# A nanobody against a small heat shock protein domain, swap by swap

The starting design is a 116-residue nanobody modelled against the strands of an SHSP (small heat shock protein) domain-containing protein from Pseudomonadota. All structures and binding outcomes here are computed, not measured.

Target: MPSRDLERWMWAEACSMLDQAERLQRQFFDPPGRRGAARAWQPPVDIYATGNELVIMAALPGVTAERLEVGIDGAMLVIAGERRLPDALRGHQVQRLEIPRGRFERRLRLPPGVYQIDRLELNHGCLVLVLHRAPSLTGE

Starting nanobody: QLQLVESGGGLVQAGGSMRLSCAASGTDNFRSMGWHRQAPGKQRELVAKINLGFPFYDDSVKGRFTISRDNTKNTVYLQMNSLKVEDTAVYYCAAQESSEFFKTYWGQGTQVTVSS

Numbering is sequential along each chain, with no antibody scheme applied.

The nanobody's CDR2 loop lays Leu52, Phe54 and Phe56 across a largely hydrophobic patch that includes the target's Val70, Ile117 and Leu120. Its Lys49 and Asn51 hydrogen-bond to the target's backbone. Nearby, the target's Glu69 forms salt bridges with the binder's Arg31 and Lys49, plus a hydrogen bond with Ser32. CDR3 extends the footprint, bringing Phe101 and Phe102 onto the surface around the target's Ala80.

Each mutant is built on, and compared with, the best design so far, called the baseline.

## Side chains of CDR2 and CDR3

F56P puts proline in place of the CDR2 phenylalanine that rests on the target's Ala65 and Leu120. In the prediction, this swap seems to hurt binding badly. The mutant has no reliable modelled placement, so its contacts are unknown. Proline removes the aromatic ring and restricts the backbone, and either could be responsible.

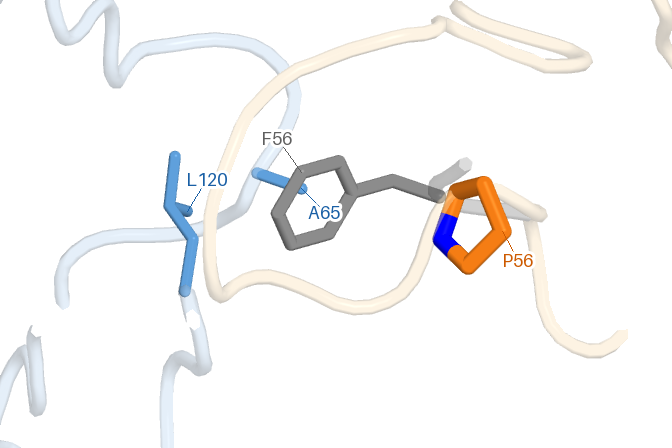
F56P laid onto the earlier design's pose, with the old side chain gray, the new one orange, and the target's Ala65 and Leu120 blue. In every panel, a dashed line is a polar contact in that particular model; the text goes by what most predictions agree on, which may be fewer bonds.

Q96S shortens a CDR3 glutamine that leans against the target's Glu69. For the modelled complex, this is an affinity-enhancing change, and it joins the baseline. Ser96 only grazes Glu69, while the binder's Arg31 gains contact with target Gly71, and its Asn51 with target Leu120. The smaller side chain may let the neighboring loops settle closer.

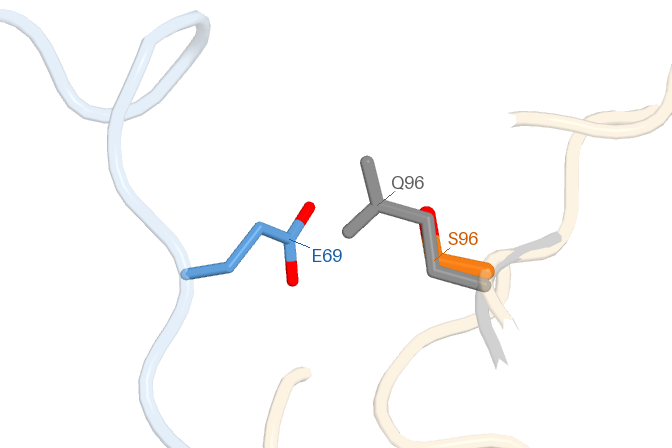
Q96S beside the target's Glu69.

F56Y adds a hydroxyl to the binder's Phe56, which in this baseline touches the target's Ala65, Leu120 and Glu121. The computed result is much weaker binding. No trustworthy pose emerges. The site may lack room or a partner for the hydroxyl, and Phe56 stays.

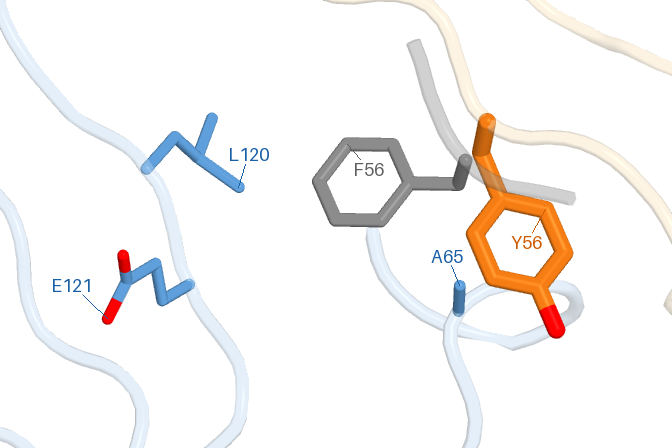
F56Y with the target's Ala65, Leu120 and Glu121.

F101Y makes the same chemical change in CDR3, where Phe101 lies on the target's Gly71, Val78 and Ala80. Set against the baseline, the mutant is predicted to be a roughly equivalent binder, and it is not carried forward. Tyr101 covers the same residues, which suggests that the ring does the packing and the hydroxyl is tolerated.

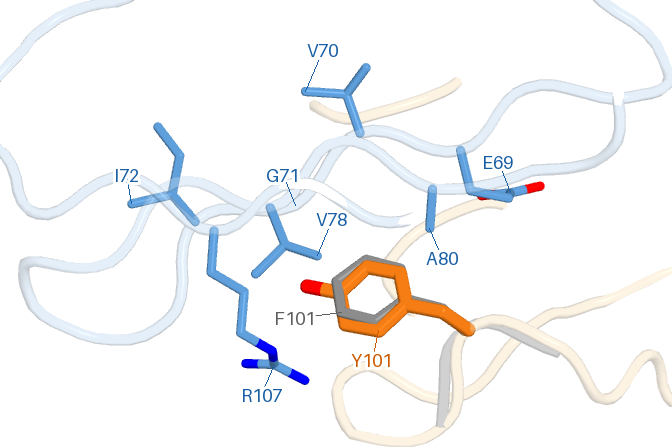
F101Y among target residues including Gly71, Val78 and Ala80.

## The patch around the target's Val70 and Leu120

L52S puts a small polar residue in place of the binder's Leu52, which nestles against the target's Val70, Gly71, Ile117 and Leu120. Following this swap, the nanobody is expected to bind far less tightly. Ser52 hydrogen-bonds to the backbone of target Val70, and the binder's Asn51 adds a bond to that of target Leu68. However, the leucine's packing is gone, Asn51 leaves target Leu120, and the binder's Phe101 leaves target Gly71. The new hydrogen bonds apparently cannot repay the lost hydrophobic contact.

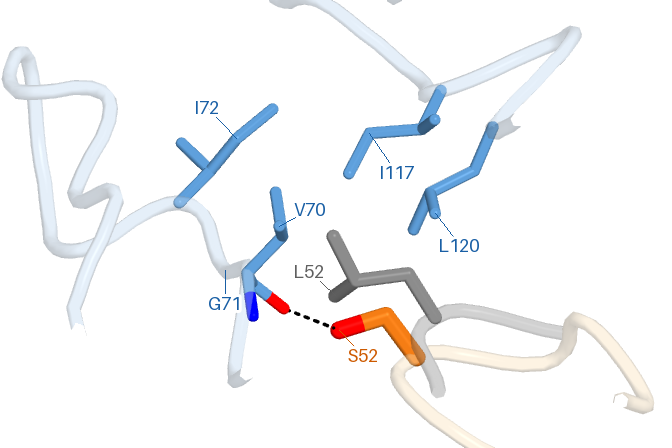
L52S with the target's Val70, Gly71, Ile117 and Leu120.

R31I+L52I changes CDR1 and CDR2 together. The binder's Arg31 pairs with the target's Glu69 and touches Val70 and Gly71, while its Leu52 spans the patch from target Val70 to Leu120. The predicted verdict is a much worse binder. The complex cannot be modelled with confidence. Losing the salt bridge could explain this, as could moving the side-chain branch closer to the backbone at position 52, but the two effects cannot be separated.

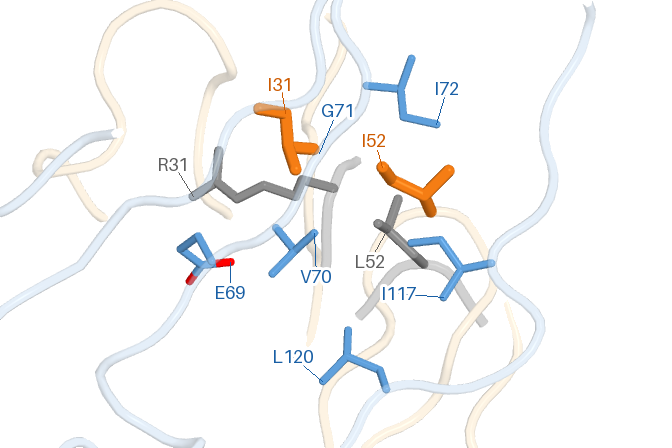
R31I+L52I near the target's Glu69, Val70, Gly71, Ile117 and Leu120.

F54Y+F102K alters two of the binder's rings. Phe54 lies along the target from Ile117 to Leu120, and Phe102 meets the target's Gly81 and Arg103. By computation, the pair seems to hurt binding severely. It yields no dependable pose. A hydroxyl may sit poorly at position 54, or the new lysine may be repelled by Arg103, and neither swap can be blamed alone.

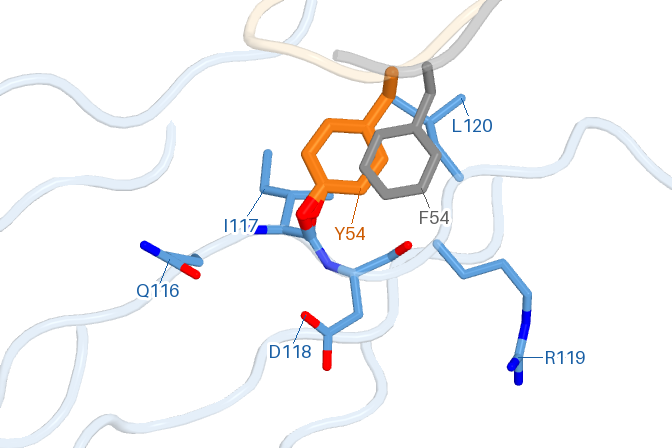
The F54Y swap beside the target stretch from Gln116 to Leu120.

N51K replaces the binder's Asn51, which hydrogen-bonds to the backbone of target Val70 and touches both Val70 and Leu120. In the modelled complex, this is a sharply affinity-reducing change. The mutant's position on the target is uncertain. A plausible cause is the cost of burying a long, charged side chain among nonpolar ones.

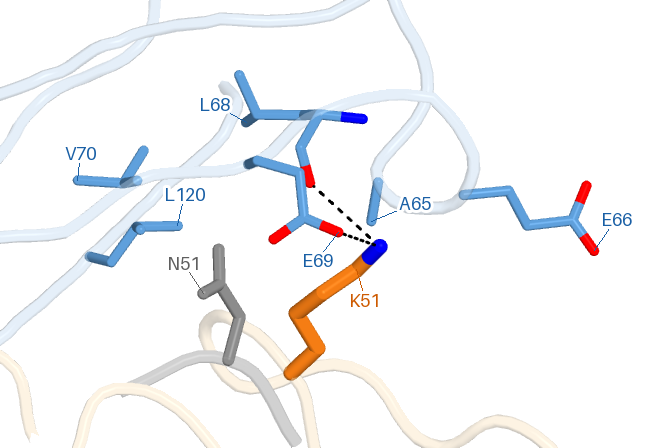
N51K with target residues including Leu68, Glu69, Val70 and Leu120.

L52F enlarges the binder's leucine that contacts the target's Val70, Gly71, Ile117 and Leu120. The calculation gives far weaker binding. With no convincing pose to inspect, the reason is a guess: phenylalanine is suitably hydrophobic, but its flat, rigid ring may not fit.

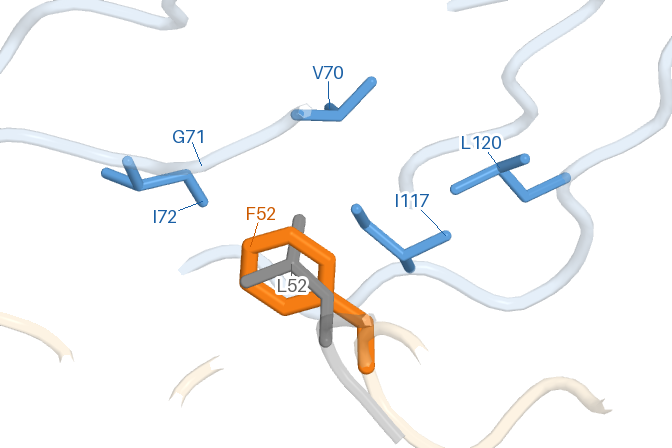
L52F facing the target's Val70, Gly71, Ile117 and Leu120.

L52H offers the same target residues a smaller, more polar ring in place of that leucine. Compared with the baseline, this mutant is predicted to be a much weaker binder. Again the placement is unresolved. Taken with serine and phenylalanine, histidine suggests that position 52 needs both the nonpolar character and the shape of leucine.

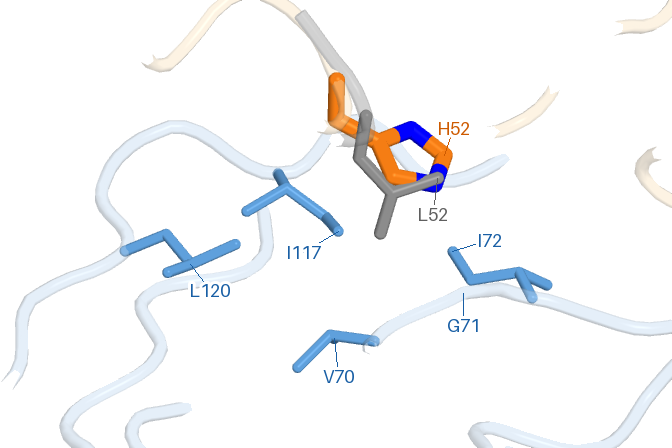
L52H against the target's Val70, Gly71, Ile117 and Leu120.

## The target's Glu69 and neighboring strands

S32A removes the CDR1 hydroxyl that hydrogen-bonds to the target's Glu69. After this swap, the nanobody is expected to bind much less tightly. No reliable arrangement of the complex is found. Because alanine is close to serine in size, the hydrogen bond probably matters in this baseline, where it may help compensate Glu69 for the water it loses on binding.

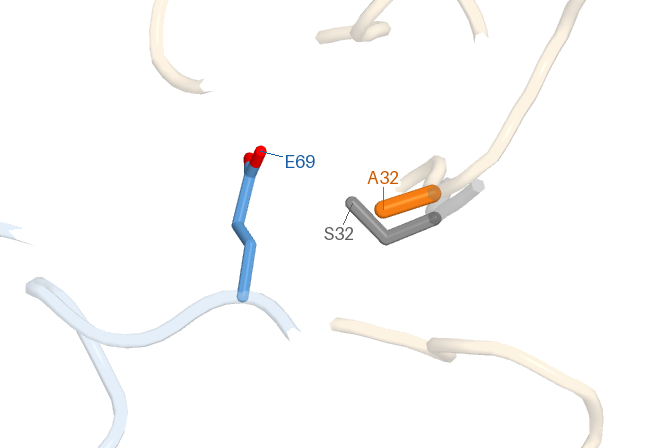
S32A next to the target's Glu69.

F54I+F101R removes one binder ring from the target stretch between Ile117 and Leu120, and another from the target's Gly71, Val78 and Ala80. The prediction is a far worse binder, so the baseline still carries only Q96S. The new contacts cannot be read with confidence. Isoleucine offers less flat surface, and arginine brings charge to a nonpolar spot, so either or both could contribute.

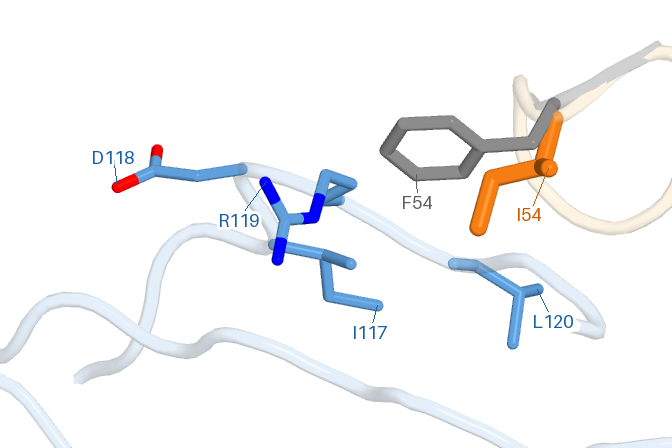
F54I laid onto the earlier design's pose, with the target's Ile117, Asp118, Arg119 and Leu120.

N51L trades the binder's Asn51 for a nonpolar residue of similar size. The asparagine touches the target's Val70 and Leu120 and hydrogen-bonds to the Val70 backbone. In the model, the swap seems to help binding, and it joins Q96S in the baseline. Leu51 gives up the hydrogen bond but presses against the target's Leu68, Glu69, Val70 and Leu120, while its neighbor Leu52 loses touch with target Gly71. This site appears to reward hydrophobic packing, which would also explain the poor result for lysine.

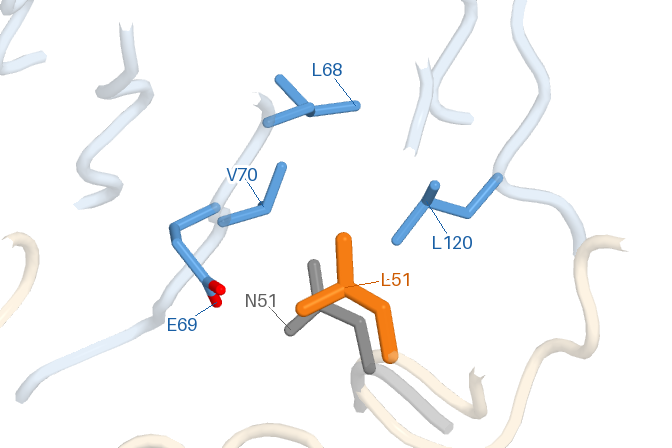
N51L among the target's Leu68, Glu69, Val70 and Leu120.

F54R puts arginine where the binder's Phe54 covers the target's Ile117, Asp118, Arg119 and Leu120. Computed binding is far weaker, and the phenylalanine stays. Arg54 makes a hydrogen bond to the backbone of Asp118 but does not reproduce the ring's packing. The binder's Leu46 and Lys49 also stop resting on target Ala65. As with L52S, a polar contact seems a poor exchange for broad nonpolar coverage.

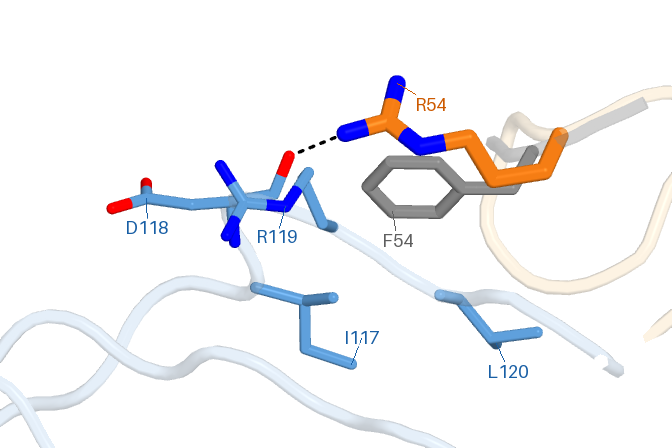
F54R alongside the target's Ile117, Asp118, Arg119 and Leu120.

## CDR3 and the surface around the target's Ala80

S96Q+F101Y restores the binder's original glutamine and revisits the tyrosine. In the current baseline, Ser96 hydrogen-bonds to the target's Glu69, and Phe101 touches the target's Glu69, Gly71, Val78 and Ala80. Set against that baseline, the mutant is predicted to be a stronger binder, and both swaps are kept.

Gln96 now rests against Glu69, and Tyr101 lies on Gly71, Val78 and Ala80. These contacts do not explain the gain. Earlier, serine was favored at position 96 and tyrosine was about neutral at 101, so the effect may depend on the pairing or on the presence of Leu51.

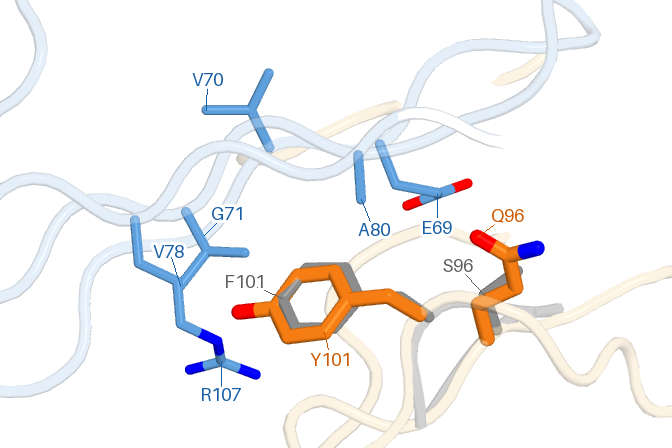
S96Q+F101Y with target residues including Glu69, Gly71, Val78 and Ala80.

F102W enlarges the binder's Phe102, which now lies against the target's Ala80, Gly81, Arg103 and Glu105. With this swap, the nanobody is expected to bind less tightly, so the baseline is unchanged. Trp102 keeps contact only with Arg103, suggesting that the bigger ring cannot settle into the same space.

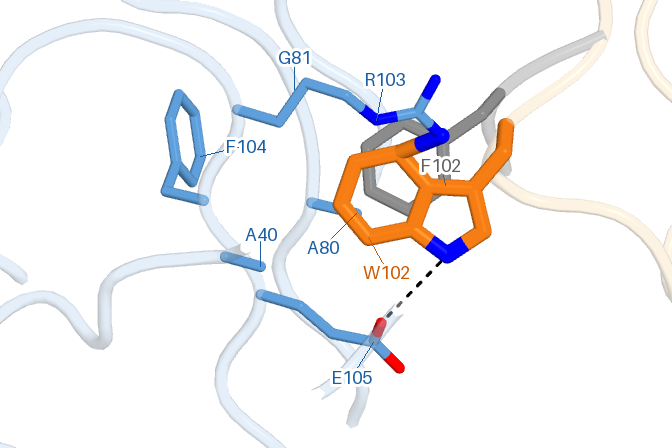
F102W near the target's Ala80, Gly81, Arg103 and Glu105.

F102G removes that side chain altogether, taking the ring off the target's Ala80, Gly81, Arg103 and Glu105. The predicted outcome is a better binder, and the swap is kept. The backbone of Gly102 hydrogen-bonds to the target's Glu69, which the binder's Tyr101 now touches too. In exchange, Glu69 loses its hydrogen bond to the binder's Ser32, its salt bridge to Lys49 and its contact with Leu51. Glycine's small size and flexibility may let CDR3 approach Glu69 in a way that neither bulky ring allows.

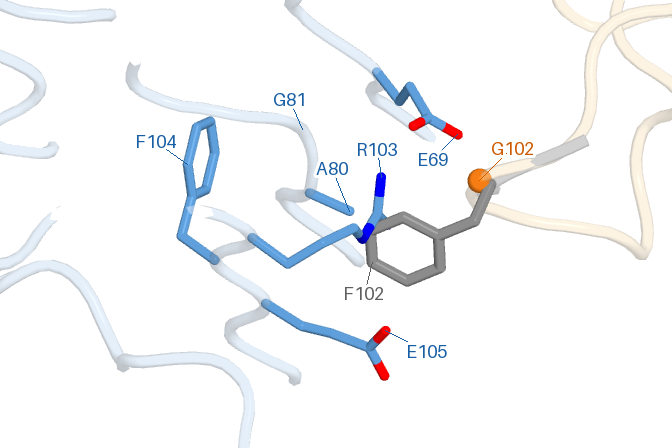
F102G with the target's Glu69, Ala80, Gly81, Arg103 and Glu105.

## The whole interface

The best design of the series is N51L+F101Y+F102G, with position 96 back at its starting glutamine. It is predicted to bind far better than the start, and its interface is modelled with confidence.

Final nanobody: QLQLVESGGGLVQAGGSMRLSCAASGTDNFRSMGWHRQAPGKQRELVAKILLGFPFYDDSVKGRFTISRDNTKNTVYLQMNSLKVEDTAVYYCAAQESSEYGKTYWGQGTQVTVSS

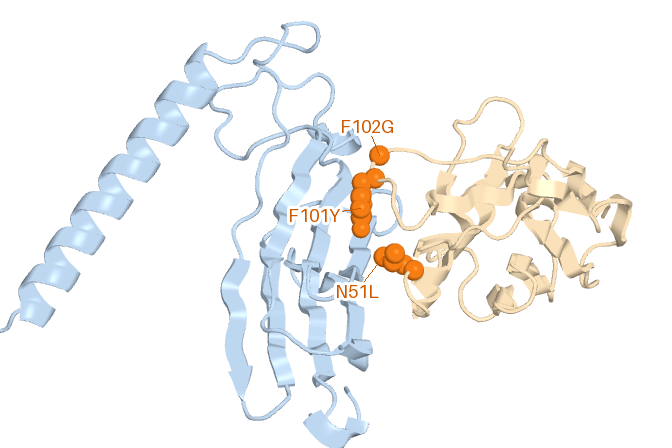
The whole final complex, with the target pale blue, the binder pale orange, and the side chains that differ from the start as orange spheres.

Above all, the predictions favor a closely fitted hydrophobic CDR2. The binder's Leu51, Leu52, Phe54 and Phe56 all converge on the target's Leu120, and between them also cover its Ala65, Leu68, Val70 and Ile117. Beside them, the binder's Lys49 hydrogen-bonds to the target's backbone.

They also favor polar partners for the target's Glu69, although the partners can change. The binder's Arg31 keeps its salt bridge in the final design, whereas Ser32 looks important in an earlier baseline but loses its bond once the Gly102 backbone engages. In CDR3, the preferred combination is Gln96, an aromatic ring at 101 over the target's Val78 and Ala80, and glycine at 102.

The swaps to avoid, by these predictions, are positive charge at binder positions 51 or 54, polar or aromatic residues at 52, proline or tyrosine at 56, and extra bulk at 102. Across the hydrophobic patch, well-shaped nonpolar packing appears to be worth more than an added hydrogen bond.